An exposed strand edge poses a particular chemical problem: its backbone offers hydrogen bonds that water already satisfies, so a binder has to replace them precisely while accommodating the side chains nearby. On this target, a thioesterase from Alphaproteobacteria, the strand lay beside a helix that mixed greasy and acidic residues.

Target sequence: MRPHIFPFTIAYADTDAEGIVYHARYLEIAERARMNWLRGRVVADGDIGFVVRELNIKYLQPLKVGDEFVVETQMTDIGAASVKIEQKFVKDGIISAIINIKVAYLGGDMRPKKIPEDFIRGLI

Starting minibinder, 65 residues: SIYPYVLAIIVAQFPERLPGADETEITIRLERRQTPRGLRPVFALEAVYSRDGRVIDRRSRIIPA

The binder's first strand paired with the target's between R53 and Y59, while its first helix lay against target H23, A24, L27, E28 and E31. All structures and changes in binding here were computed, not measured. Each design was built on the best so far, called the baseline.

The first design was I9R/V11L. Binder I9 had no stable target contact, while V11 touched target H23 and L27 and hydrogen bonded to H23 through its backbone. Predicted binding hardly changed. R9 found no partner, and L11 reached target A24 but lost the hydrogen bond, possibly an even trade.

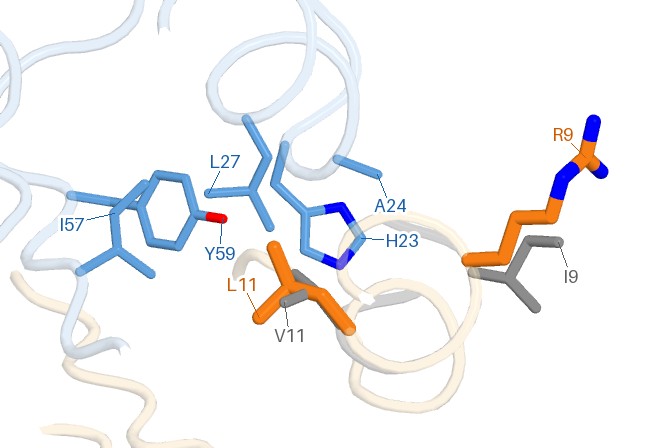
I9R/V11L near target H23, A24 and L27, with old side chains in gray, new ones in orange and target residues in blue. The close-ups each come from a single predicted structure, whose polar contacts are dashed; the text follows the consensus of the predictions, so the two can differ.

P4Y/E23Y replaced a helix proline that rested on target E31 and a strand glutamate that rested on target L60. Think of the pair as neutral for predicted binding. The tyrosines kept those contacts and added target E28 and K58, respectively, so touching more residues was apparently not enough.

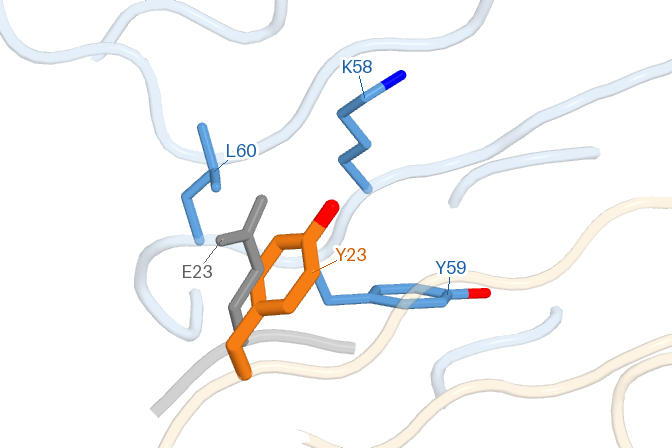
E23Y beside target K58, Y59 and L60.

E16I changed a binder loop residue lying against target H23 and Y59. Modelled affinity held about steady. Isoleucine touched the same pair, suggesting that the glutamate's charge contributed little.

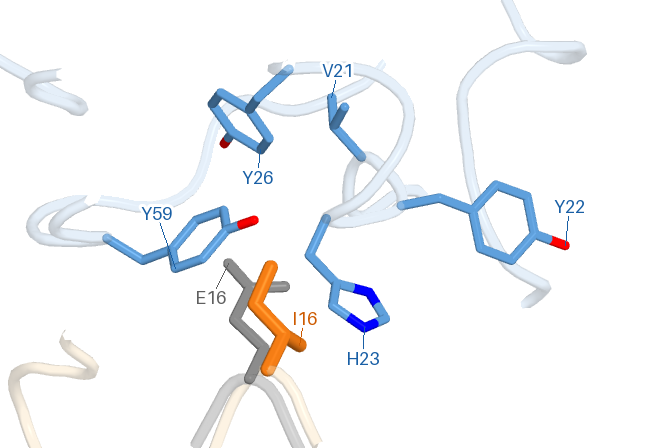
E16I near target H23 and Y59.

E16G removed that side chain from between target H23 and Y59 altogether. Predicted binding increased, and this became the baseline. Glycine only grazed target H23, so added contact cannot explain the gain. Perhaps it relieved crowding or let the loop adopt a backbone shape that other residues resist.

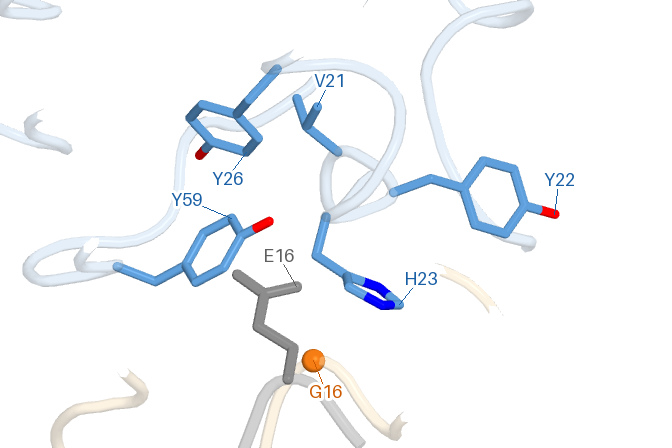
E16G near target H23 and Y59.

V11A trimmed a helix residue that, in the new baseline, touched target A24 and L27 and hydrogen bonded to target H23. The substitution was roughly neutral in the prediction. Alanine lost the packing but kept the backbone bond, which may have mattered more.

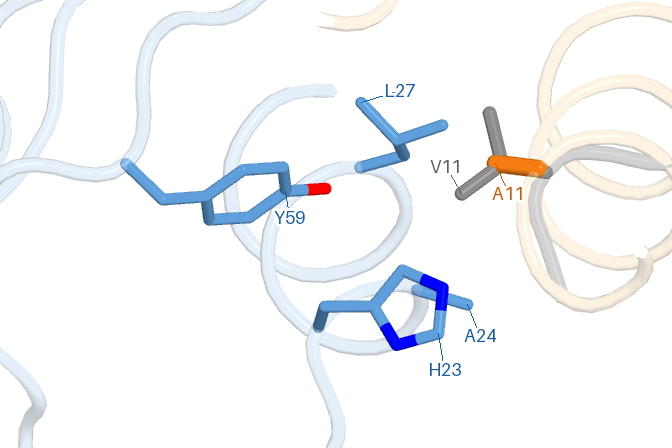
V11A facing target H23, A24 and L27.

T24R altered a strand residue that met target Y59 through both packing and a backbone hydrogen bond. Computed affinity fell sharply. Arginine kept both interactions, and binder R17 even gained salt bridges to target D16 and E18, so the contacts do not explain the loss. One possibility is that the strand preferred a compact, beta-branched residue here.

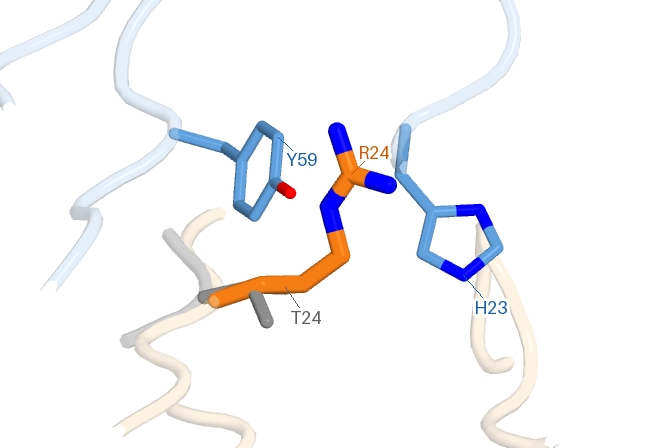
T24R beside target H23 and Y59.

P4H/I26W changed the proline against target E31 and an isoleucine that touched target Y59 and paired backbones with target I57. Predicted binding decreased. W26 kept those interactions and added packing with target H23 and I57, but H4 had no lasting contact, and binder L7, A8 and V11 all lost some packing. The bulky ring may have displaced the helix, though either substitution could have been responsible.

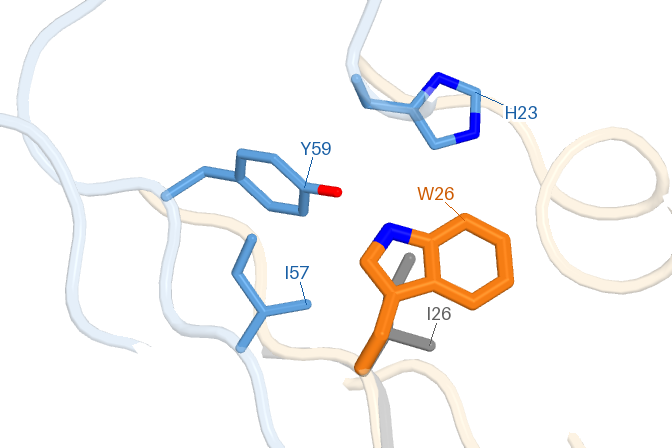
I26W among target H23, I57 and Y59.

F14N/G16L changed the loop, where binder F14 made a backbone hydrogen bond to target H23 and G16 brushed the same histidine. The pair amounted to a downgrade in modelled binding. L16 leaned on target H23, but N14 lost steady contact and binder V11 lost its hydrogen bond too. The loop had plausibly been reshaped by one substitution or both.

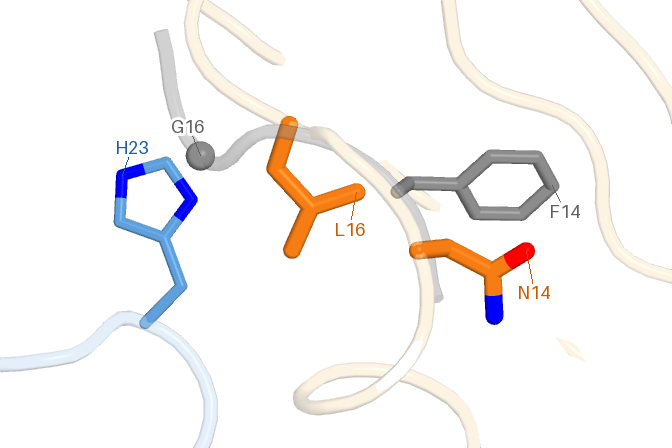
F14N/G16L around target H23.

Y5F removed a hydroxyl from a helix residue that only skimmed target E28 and E31. Expected affinity stayed about the same. Phenylalanine still grazed target E28, consistent with a peripheral position where the hydroxyl did little.

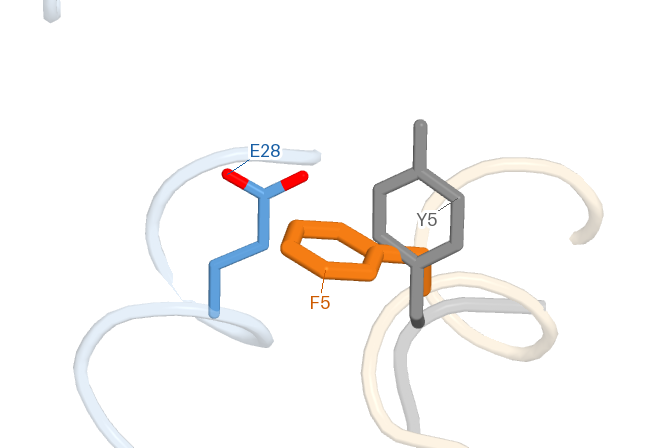
Y5F near target E28.

L30F enlarged a strand residue that lay against target R53 and hydrogen bonded to its backbone. The predicted change in binding was negligible. Phenylalanine preserved both interactions, probably because backbone pairing can accommodate either side chain.

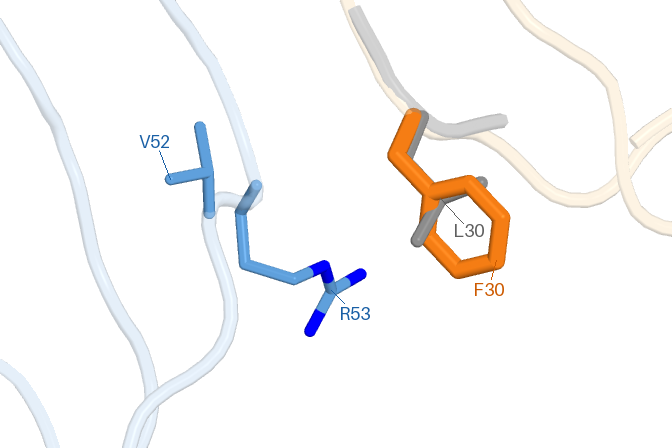
L30F beside target V52 and R53.

G16Y put an aromatic ring where glycine had scarcely reached target H23. Count it as a step down in predicted binding. Tyrosine settled against target H23 and Y59, as glutamate and isoleucine had. All three ranked below glycine, suggesting that filling this space cost more than the contacts returned.

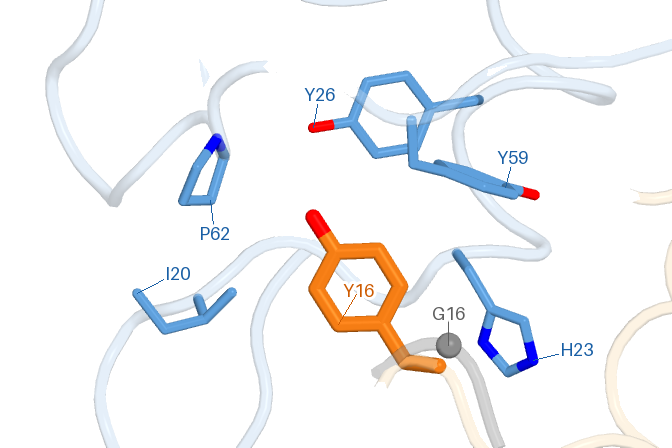
G16Y near target H23, Y26 and Y59.

A8M lengthened a small helix residue then touching target L27 and E28. Computed affinity was essentially maintained. Methionine touched target A24 and E28, apparently exchanging one nonpolar contact for another.

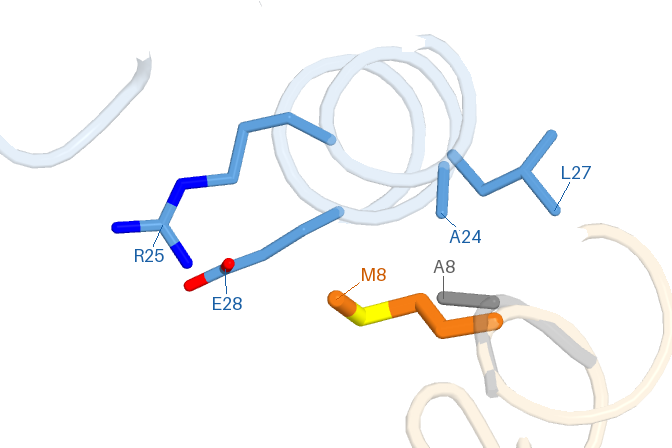
A8M facing target A24, L27 and E28.

R17Y/D22K changed residues at the rim, where binder R17 brushed target P62 and binder D22 brushed target Y59 and L60. Predicted binding showed little change. Y17 made no stable contact and K22 remained marginal, so both were probably too peripheral for their charges to matter much.

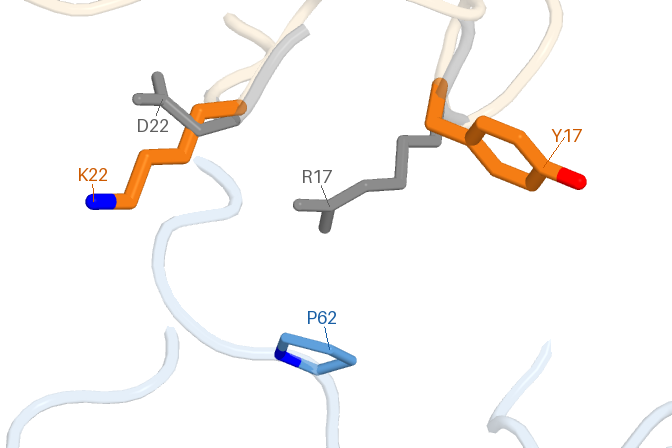
R17Y/D22K with target P62.

E25K reversed the charge of a strand residue that hydrogen bonded to target N56 and lay against both it and target K58. This was a major downgrade in modelled binding. The binder shifted, leaving K25 against target E54. Binder I2 and Y3 found new partners, while L7, A8 and V11 lost interactions. Lysine cannot accept a hydrogen bond as glutamate does, and repulsion from target K58 may have added to the disruption.

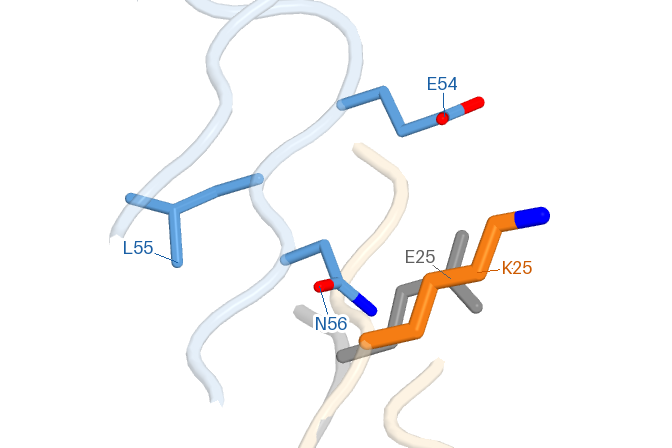
E25K near target E54, L55 and N56, with the old binder overlaid on the new pose.

T24V swapped the threonine paired with target Y59 for a nonpolar residue of similar shape. Predicted affinity was about level. Valine kept the backbone bond and packing, and binder R17 gained contacts with target D16 and I20. Set beside T24R, this suggested that shape mattered more than the hydroxyl.

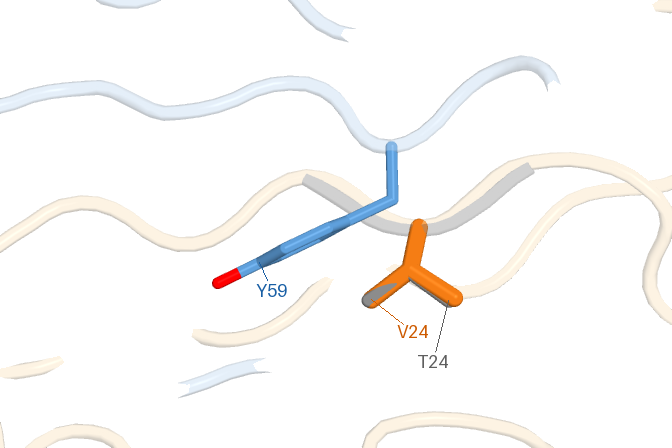
T24V against target Y59.

P4A/I9R replaced the proline touching target E31 and an isoleucine with no regular target partner. Predicted binding rose, and both substitutions entered the baseline. A4 still touched target E31 and R9 still had no partner, so the contacts offer no explanation. Alanine may have steadied the helix, or arginine may have suited an exposed position. I9R had been neutral alongside V11L, but neither P4A nor I9R was tried alone.

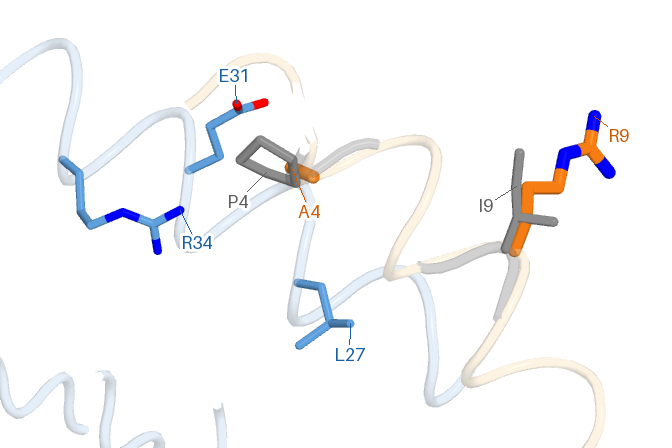
P4A/I9R with target L27, E31 and R34.

L45V shortened a residue on the binder's second strand that made no sustained contact with the target. It proved an upgrade in computed binding and was carried forward. V45 also stayed off the target, though binder V11 gained packing against target H23. Valine favors strands and may have adjusted how the binder's sheet supported its helix.

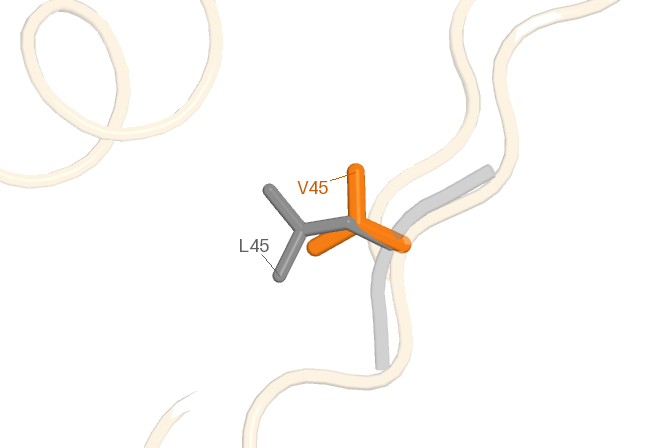
L45V, with no target residue close enough to be drawn.

The best design overall was P4A/I9R/E16G/L45V, which ranked far above the start in predicted binding and had a confidently modelled interface.

Final sequence: SIYAYVLARIVAQFPGRLPGADETEITIRLERRQTPRGLRPVFAVEAVYSRDGRVIDRRSRIIPA

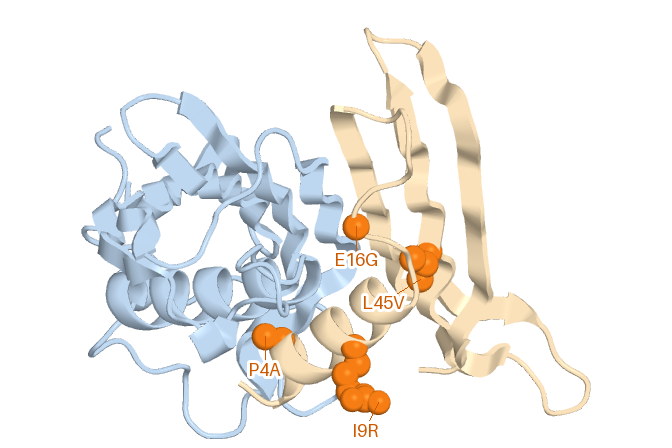
The whole final complex, with the target in pale blue, the binder in pale orange and side chains that differ from the start as orange spheres.

For this target, the predictions favored a binder strand whose positions 24, 26, 28 and 30 paired backbones with target Y59, I57, L55 and R53. Position 24 did well with compact threonine or valine, and 30 accepted leucine or phenylalanine. Polar side chains completed the match, with binder E25 meeting target N56 and K58, binder T27 bonding to target N56, and binder R29 forming a salt bridge with target E54.

Alongside that strand, the favored helix presented modest nonpolar side chains at 4, 7, 8 and 11, with some latitude in size, while the backbones of binder 11 and 14 held target H23. The predictions also favored glycine at 16, valine at 45, and alanine at 4 together with arginine at 9. They argued most strongly against lysine at 25 and arginine at 24, and also against a bulky residue at 16 and the pairs P4H/I26W and F14N/G16L. Extra contact alone was a poor guide, since none of the retained substitutions gave its own residue a new partner on the target.